# Reshaping a nanobody against a BON domain-containing protein

An arginine stands out from a helix of the target, a BON domain-containing protein from Planctomycetota, with another arginine one turn away and a leucine beside it. Beyond them, the helix runs into a loop and then a strand. This surface was the site for a nanobody (VHH) of 117 residues.

Target sequence: MLGKQGIPDKVLQKKVNQRLVRAGLGSGCSIAATVRNGQVTLSGMLQRDNQRRAVLRAASGVDGVKQVVDQLKVQIRKTYGKG

Starting nanobody: QVQLAESGGGLVQPGGSLRLSCSASGGTSSIAIMGWYRQAPGKQRELVASIFWHVNGKTNYADSVKGRFTISRDNVEKRVYLEMNNLKPEDTAVYYCNAEAHDDNYWGQGTQVTVSS

Computed backbone of the complex, before any changes:
Amino acid sequence: MLGKQGIPDKVLQKKVNQRLVRAGLGSGCSIAATVRNGQVTLSGMLQRDNQRRAVLRAASGVDGVKQVVDQLKVQIRKTYGKG
Amino acid sequence: QVQLAESGGGLVQPGGSLRLSCSASGGTSSIAIMGWYRQAPGKQRELVASIFWHVNGKTNYADSVKGRFTISRDNVEKRVYLEMNNLKPEDTAVYYCNAEAHDDNYWGQGTQVTVSS
């Protein structure tokens, strides 16, 4: 399996998930990664846009990843006011 | 361990163009971001441009080079490029290739770009 076709999607997904946890995004962020044929699709919500780089970097640096698709959105809670 | 080698620097007249190339070798499988920094004499090294290795269309440029410089990558050949157009004397610097991999930053030895009449 690994010798002919590269890393299985399930293994990549586990590695990507581990990297996302270690990127320090546990509080207030809700991120999901889906892997198919070496393509990682990242979806969910960030608290602040400046967290996007760290998430993309974490996924992009996993051995065996061929492409990362960024579908992350930023929560609008920053503009939350009284009312 | 990632090794980086730059090429393409040189002397060019104002308004001219150069294309820098950087090849990556060694443990390149964990590269997440590559880019170019530059350092002029007596100044700090500054970001010029960066590109995600696996995220399409995701680049970053210093304001001073936007519209004039273009970063691109070739994942098969493990190279990153910087097309520099409409060069100005203030672009004169040593340009360094950079790779962000897993836990570290790796640097090339630099290539001199001189823009002078």
């Amino acid at each position: 399996m690994l010798g002919k076709q590269g890393i299985p999607d399930k293994v990549l997904q586990k590695k990507v998930n581990q990297r996302l946890v270690r990127a320090g995004l546990g509080s207030g962020c809700s991120i999901a990664a889906t892997v198919r044929n070496g393509q990682v699709t990242l979806s969910g919500m960030l608290q602040r846009d400046n967290q996007r780089r760290a998430v993309l970097r974490a996924a992009s640096g996993v051995d065996g990843v061929k492409q990362v698709v960024d579908q992350l959105k930023v929560q609008i809670r920053k503009t939350y006011g009284k009312g | 361990q990632v090794q980086l080698a730059e090429s393409g620097g040189g002397l060019v007249q104002p308004g001219g163009s150069l294309r820098l190339s950087c090849s990556a070798s060694g443990g390149t499988s964990s590269i997440a971001i590559m880019g170019w920094y530059r350092q002029a004499p007596g100044k700090q090294r500054e970001l010029v441009a960066s590109i995600f290795w696996h995220v399409n269309g995701k680049t970053n440029y210093a304001d001073s080079v936007k519209g004039r410089f273009t970063i691109s990558r070739d994942n098969v050949e493990k190279r990153v490029y910087l097309e520099m157009n409409n060069l100005k004397p203030e672009d004169t610097a040593v340009y360094y290739c950079n790779a962000e991999a897993h836990d570290d930053n790796y640097w090339g030895q630099g290539t001199q770009v001189t823009v002078s009449s």

Numbering is sequential along each chain and follows no antibody scheme. All structures and outcomes here were computed, and none was confirmed by experiment.

That arginine is target R57. At the start, binder A32, I33 and F52 lay against it, and binder E100 formed salt bridges with both it and target R53. Binder F52 and V55 covered target L56, while the main chain of binder H54 paired with that of target V68. Each candidate changed only the nanobody and was compared with the reference, the best design up to that point.

## Candidate 1

With N56H, K58N and D104S, the binder was predicted to hold the target far less firmly. Binder K58 had rested on target L56, close to the like charge of target R52, while the other two residues only grazed the surface. No reliable pose emerged, and those modest contacts do not explain so large a loss.

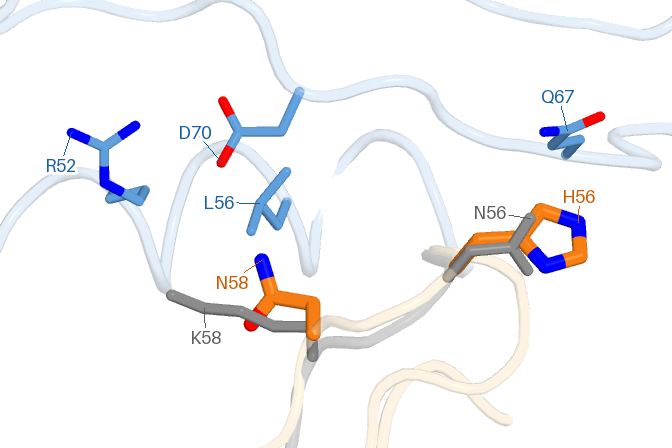
K58N and N56H near target R52, L56, Q67 and D70, with old side chains in gray, new ones in orange and target residues in blue. Dashes in these pictures mark polar contacts in a single prediction; a bond that most other predictions lack is treated as absent in the text.

## Candidate 2

The variant with F52L and K58F came out as sharply affinity-lowering in the prediction. The ring of binder F52 had spanned target R53, L56 and R57, and leucine may offer too little flat surface to replace it. The complex could not be modelled with confidence, however, and the new ring at binder position 58 may share the blame.

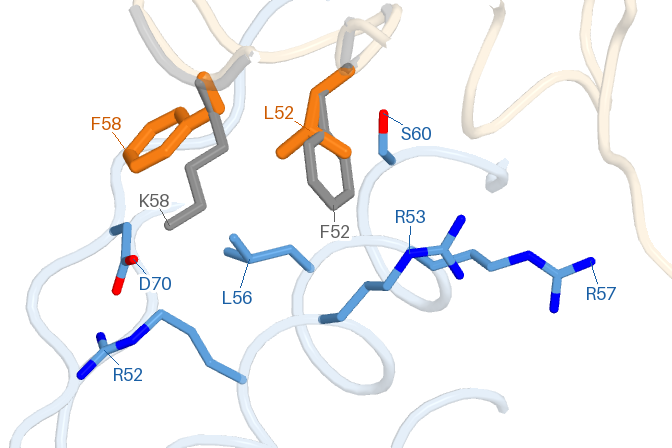
F52L and K58F laid onto the reference pose, beside target R52, R53, L56 and R57.

## Candidate 3

Introducing H54K, K58I and H102N raised predicted binding, and this became the reference. Binder K54 kept the main-chain pairing with target V68 and donated hydrogen bonds to the backbone of target S60 and V65. Lysine suits the end of a helix, where carbonyl oxygens often lack partners.

Binder I58 removed a positive charge near target R52. Binder N102 gave up the histidine's hydrogen bond to target R19, but neighbouring D103 gained a salt bridge to that arginine. Any of these could have contributed.

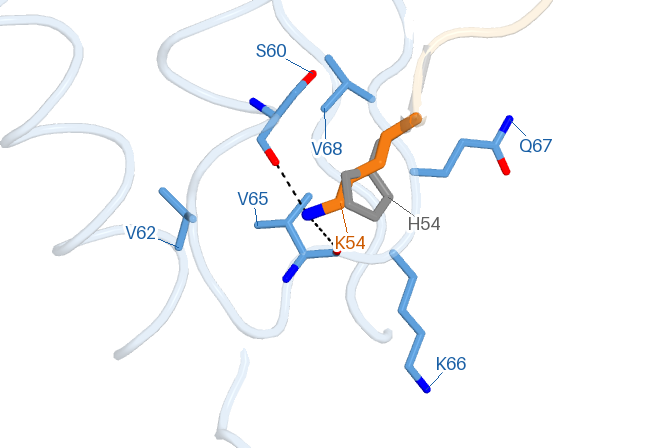
H54K among target S60, V62, V65, K66 and V68.

## Candidate 4

S29R, F52Y and I58F were worth a look, because together they severely impaired predicted binding. In the reference, binder S29 hydrogen-bonded to target D63, and binder F52 sat on target R53 and L56. All three replacements added bulk, so crowding is plausible, but there was no trustworthy pose in which to check.

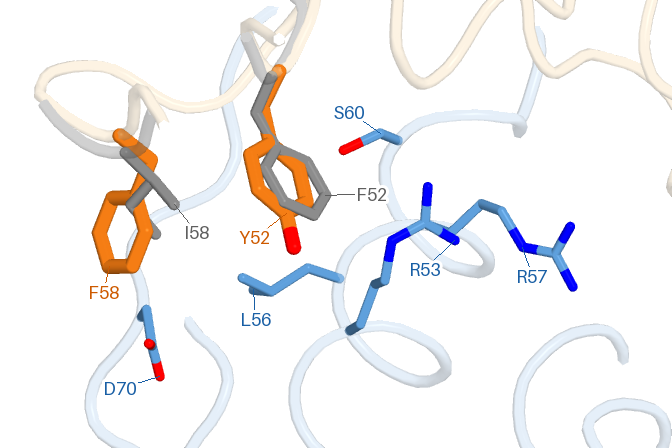
F52Y and I58F near target R53, L56, R57 and D70.

## Candidate 5

Carrying S30G, I33P and F52I, the modelled complex appeared far less stable than the reference. Binder I33 and F52 had together covered target R53, L56 and R57, and the variant found no convincing placement. Besides the loss of the ring, glycine and proline may have disturbed the shape of CDR1, the first binding loop.

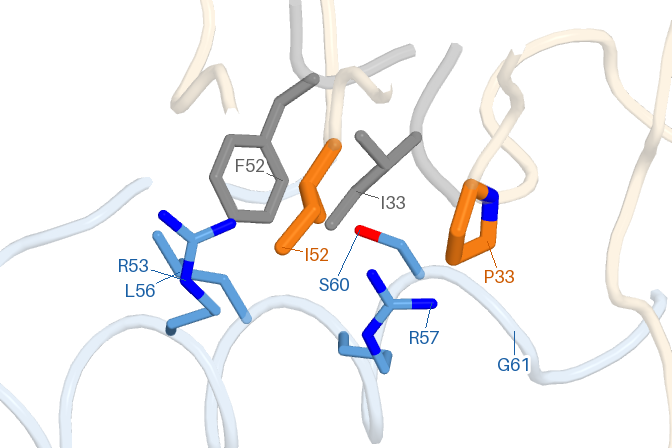
F52I and I33P facing target R53, L56, R57 and S60.

## Candidate 6

With S29L and I33V, the binder's predicted hold was much weaker. Leucine could not make the serine's hydrogen bond to target D63. Valine, one carbon smaller than isoleucine, lost the packing against target R57 and only brushed target R53. CDR1 thus seems to have loosened at two points at once.

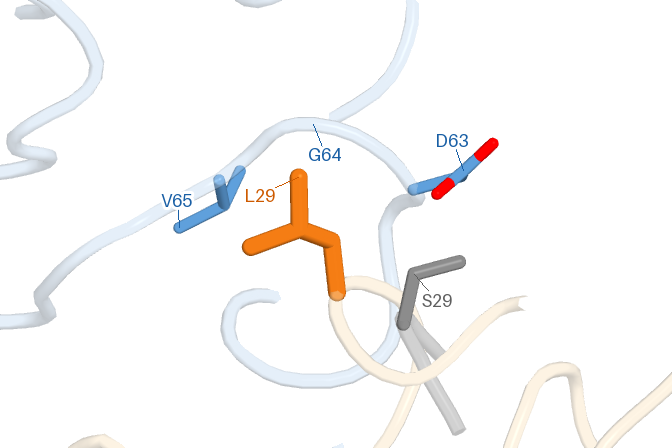
S29L beside target D63, G64 and V65.

## Candidate 7

The variant with G57D, I58K and D104Y was computed to be affinity-enhancing and became the reference. Binder I58 had hardly reached the target, whereas the restored lysine lay against target D70 and formed a salt bridge with it, despite the nearby target R52. That pairing is the most visible explanation. Binder D57 and Y104 made no persistent contact, although indirect effects remain possible.

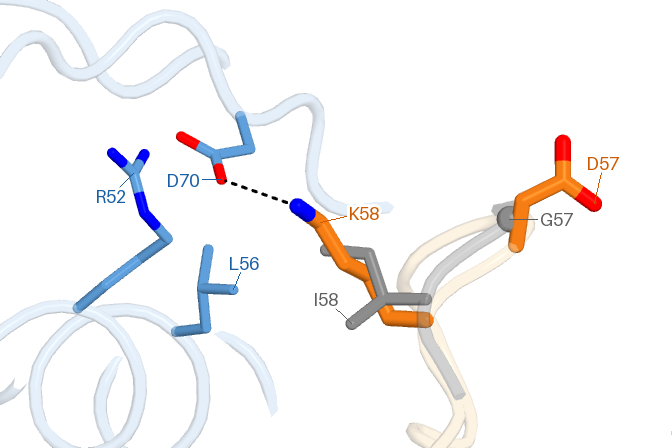
I58K and G57D with target R52, L56 and D70.

## Candidate 8

Introducing A32L and I33E greatly lowered predicted binding. Binder E33 did form salt bridges with target R53 and R57, but binder L32 lost the alanine's contact with target R57. Elsewhere, the hydrogen bond to target D63, the packing against target V65 and the salt bridge to target R19 all disappeared. The new charge pairs apparently could not make up for a poorer overall fit.

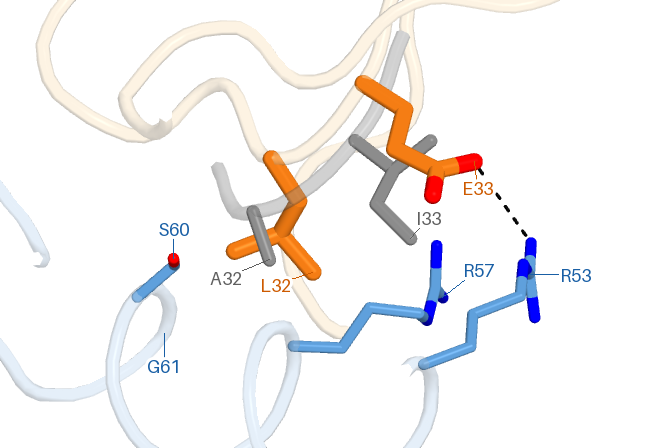
A32L and I33E opposite target R53, R57 and S60.

## Candidate 9

S29D, K54H and N102H deserved attention, because they badly impaired modelled binding. Binder K54 had been hydrogen-bonding to the backbone of target S60, V62 and V65, an arrangement that histidine is unlikely to reproduce. S29D also put an acid where the binder had met target D63. Both are only suspects, since the pose was uncertain.

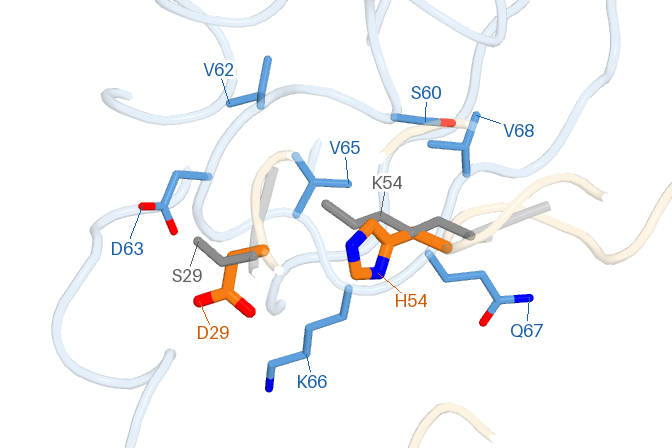
K54H and S29D laid onto the reference pose, with target S60, V62, D63 and V65.

## Candidate 10

Carrying N56K, D57G and N102H, the predicted complex appeared about as stable as the reference, which was kept. Binder position 56 still only skimmed target Q67, and binder position 57 stayed out of contact. Binder H102 added backbone-mediated hydrogen bonds with target R19, R57 and G61, yet the set brought no net gain.

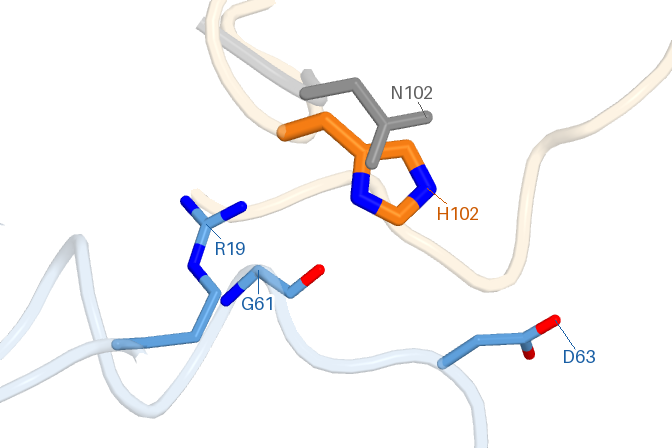
N102H near target R19, G61 and D63.

## Candidate 11

With A32L and E100M, the binder was expected to grip the target far less firmly. Methionine has no charge with which to replace the salt bridges from binder E100 to target R53 and R57, and no dependable pose was found. A32L had now appeared in two large losses, so its bulk may also have mattered.

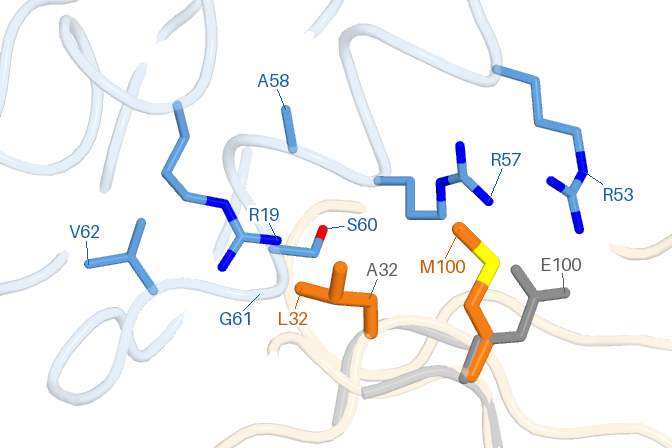
E100M and A32L laid onto the reference pose, near target R53, R57 and S60.

## Candidate 12

The variant with A32V, F52Y and D103S was predicted to be affinity-lowering. Binder V32 kept the alanine's contacts, but binder Y52 held only target L56, and binder S103 lost the salt bridges to target R19 and R22. Binder V55 also came away from target L56, binder K58 stopped packing against target D70, and binder E100 released target R53. The added hydroxyl and the missing acid look likelier causes than the valine.

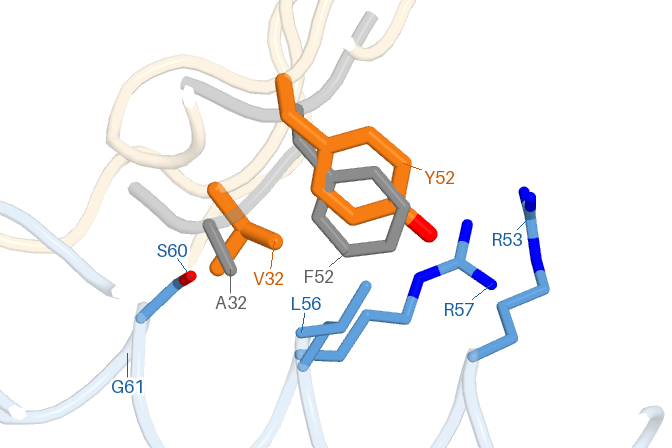
F52Y and A32V beside target R53, L56, R57 and S60.

## Candidate 13

Introducing S30H, K54I and V55F lowered computed binding steeply and left the pose unresolved. An isoleucine side chain cannot donate the hydrogen bonds that binder K54 made to the target backbone. Phenylalanine may also have been too large for the place where binder V55 met target L56 and V68.

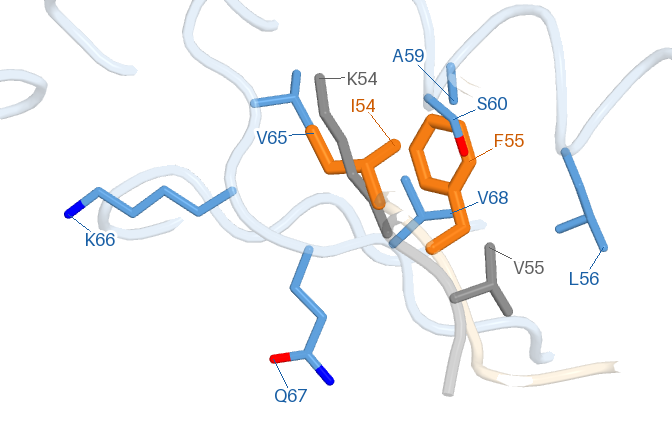
K54I and V55F laid onto the reference pose, with target L56, S60, V65 and V68.

## Candidate 14

N56E, K58I and A101S were instructive, because they strongly impaired predicted binding. The nanobody shifted on the target: binder E56 paired with target R53, binder I58 lay against target A54, and binder V55 left target L56. The salt bridge to target D70 went with the lysine, while binder S101 made no lasting contact. Losing one charge pair and offering another may have drawn CDR2 out of register.

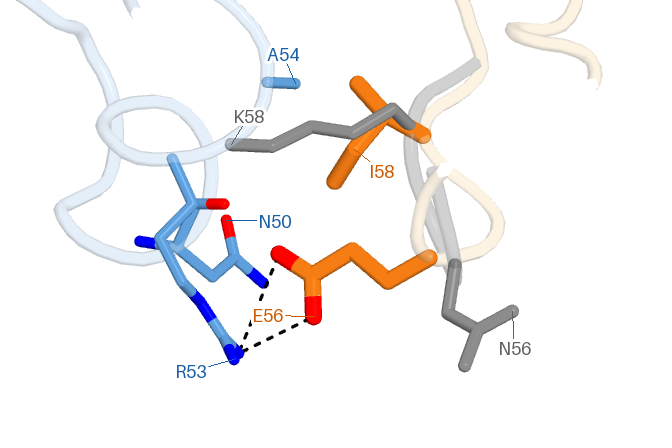
K58I and N56E near target N50, R53 and A54, with the old binder laid onto the new pose.

## Candidate 15

Carrying S29D, K54H and D103L, the computed complex looked much less stable than the reference. Binder D29 exchanged the hydrogen bond to target D63 for a salt bridge with target K4. Binder H54 still bonded to target S60 and V68 but missed V62 and V65, and binder L103 lost the pairing with target R19 and R22. S29D and K54H had again come together, so their costs cannot be separated.

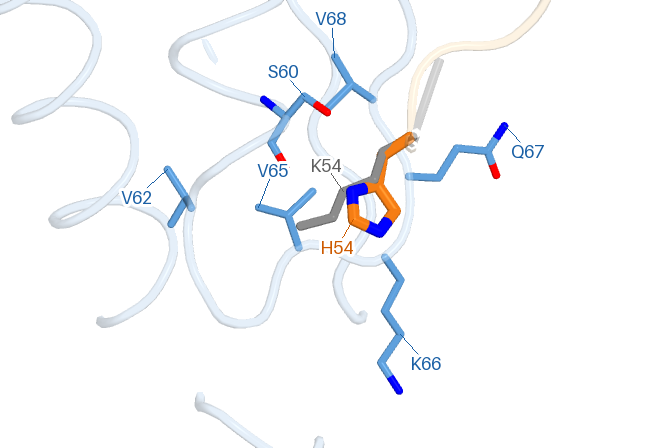
K54H among target S60, V62, V65, K66 and V68.

## Candidate 16

With S30Y and A101T, the binder was predicted to hold the target more firmly, and it became the reference. Where binder S30 had scarcely touched the surface, tyrosine lay against target D63 and hydrogen-bonded to it. Binder T101 only grazed target R57, but binder I33, E100 and N102 gained packing against target R53, R57 and R19, respectively. The tyrosine offers the more direct explanation, though either change could have tightened the fit.

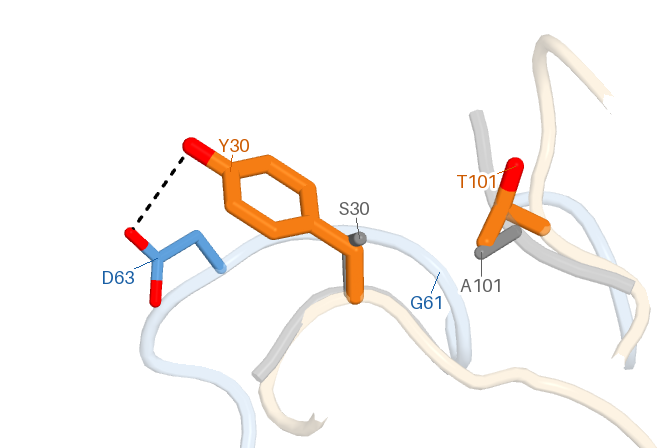
S30Y and A101T with target G61 and D63.

## Candidate 17

The variant with I33T, F52I and N102F was modelled as strongly affinity-lowering. Binder I52 still touched target R53 and L56, but binder T33 lost target R53, and binder F102 lacked the asparagine's hydrogen bond to the backbone of target A58. The salt bridges from binder E100 to target R53 and from binder D103 to target R19 also broke. New backbone hydrogen bonds to target S60 evidently did not compensate.

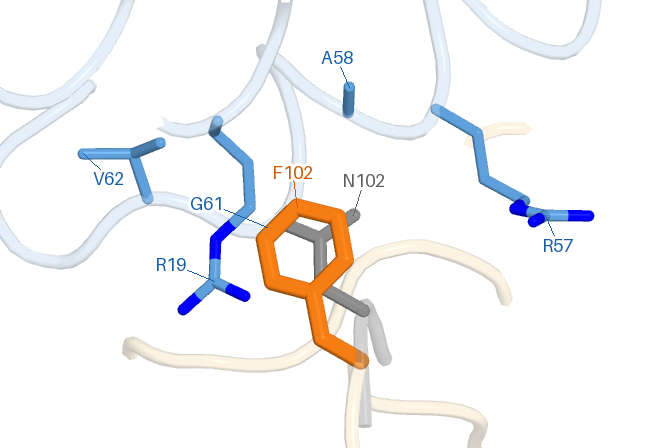
N102F near target R19, R57, A58 and G61.

## Candidate 18

Introducing M34L and N102H lowered predicted binding. Binder H102 hydrogen-bonded to target R19 but lost target A58, and binder E100 no longer packed against target R57. Histidine had been tolerated in candidate 10, so it may have become costly only once the asparagine had engaged target A58. Binder position 34 stayed out of contact, though it could have acted through the nanobody's fold.

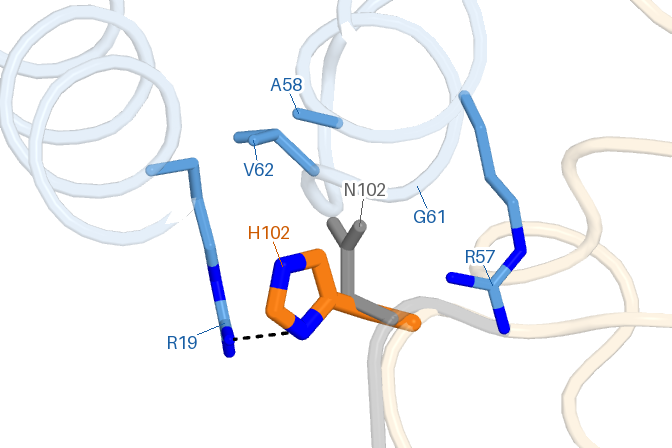
N102H near target R19, R57, A58 and G61.

## Candidate 19

S29Q and E100R merited a look, because they drastically impaired predicted binding. E100R put a positive charge where an acid had bridged target R53 and R57, which makes repulsion a likely cause. No credible pose was obtained, and the longer glutamine may also have upset the hydrogen bond to target D63.

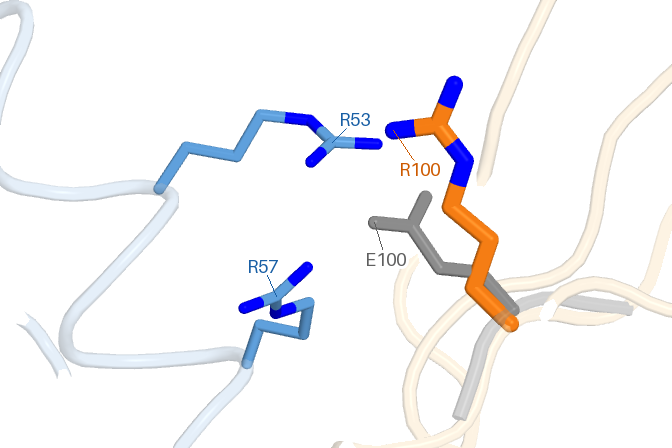
E100R laid onto the reference pose, facing target R53 and R57.

## The final design and what the target wants

Candidate 16 was the best design overall, with a confidently modelled interface and far better predicted binding than the start. It carried S30Y, H54K, G57D, A101T, H102N and D104Y, with binder K58 changed and then restored.

Final nanobody: QVQLAESGGGLVQPGGSLRLSCSASGGTSYIAIMGWYRQAPGKQRELVASIFWKVNDKTNYADSVKGRFTISRDNVEKRVYLEMNNLKPEDTAVYYCNAETNDYNYWGQGTQVTVSS

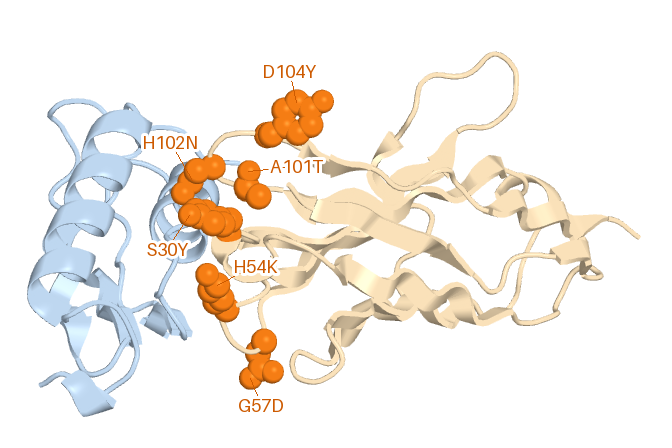
The whole final complex, with the target in pale blue, the binder in pale orange and the side chains that differ from the start as orange spheres.

Every candidate combined changes, so the preference at any one position is an inference. Along the target helix, the predictions favor close nonpolar packing from the binder: a small residue at 32, isoleucine at 33, phenylalanine at 52 and valine at 55. They also favor acids at binder 100, facing target R53 and R57, and at binder 103, facing target R19. Between these, asparagine at binder 102 can reach the backbone of target A58.

Toward the target's loop and strand, the predictions favor lysine at binder 54 for the backbone carbonyls and lysine at binder 58 for target D70, with binder S29 and Y30 hydrogen-bonding to target D63. They argue against replacing binder F52 or S29, placing large side chains at binder 32 or 55, and removing either of those CDR3 acids. Nor did the arginine-rich surface reward acid everywhere: glutamates at binder 33 and 56 found salt bridges, but in designs that lost established packing and were predicted to bind far more weakly.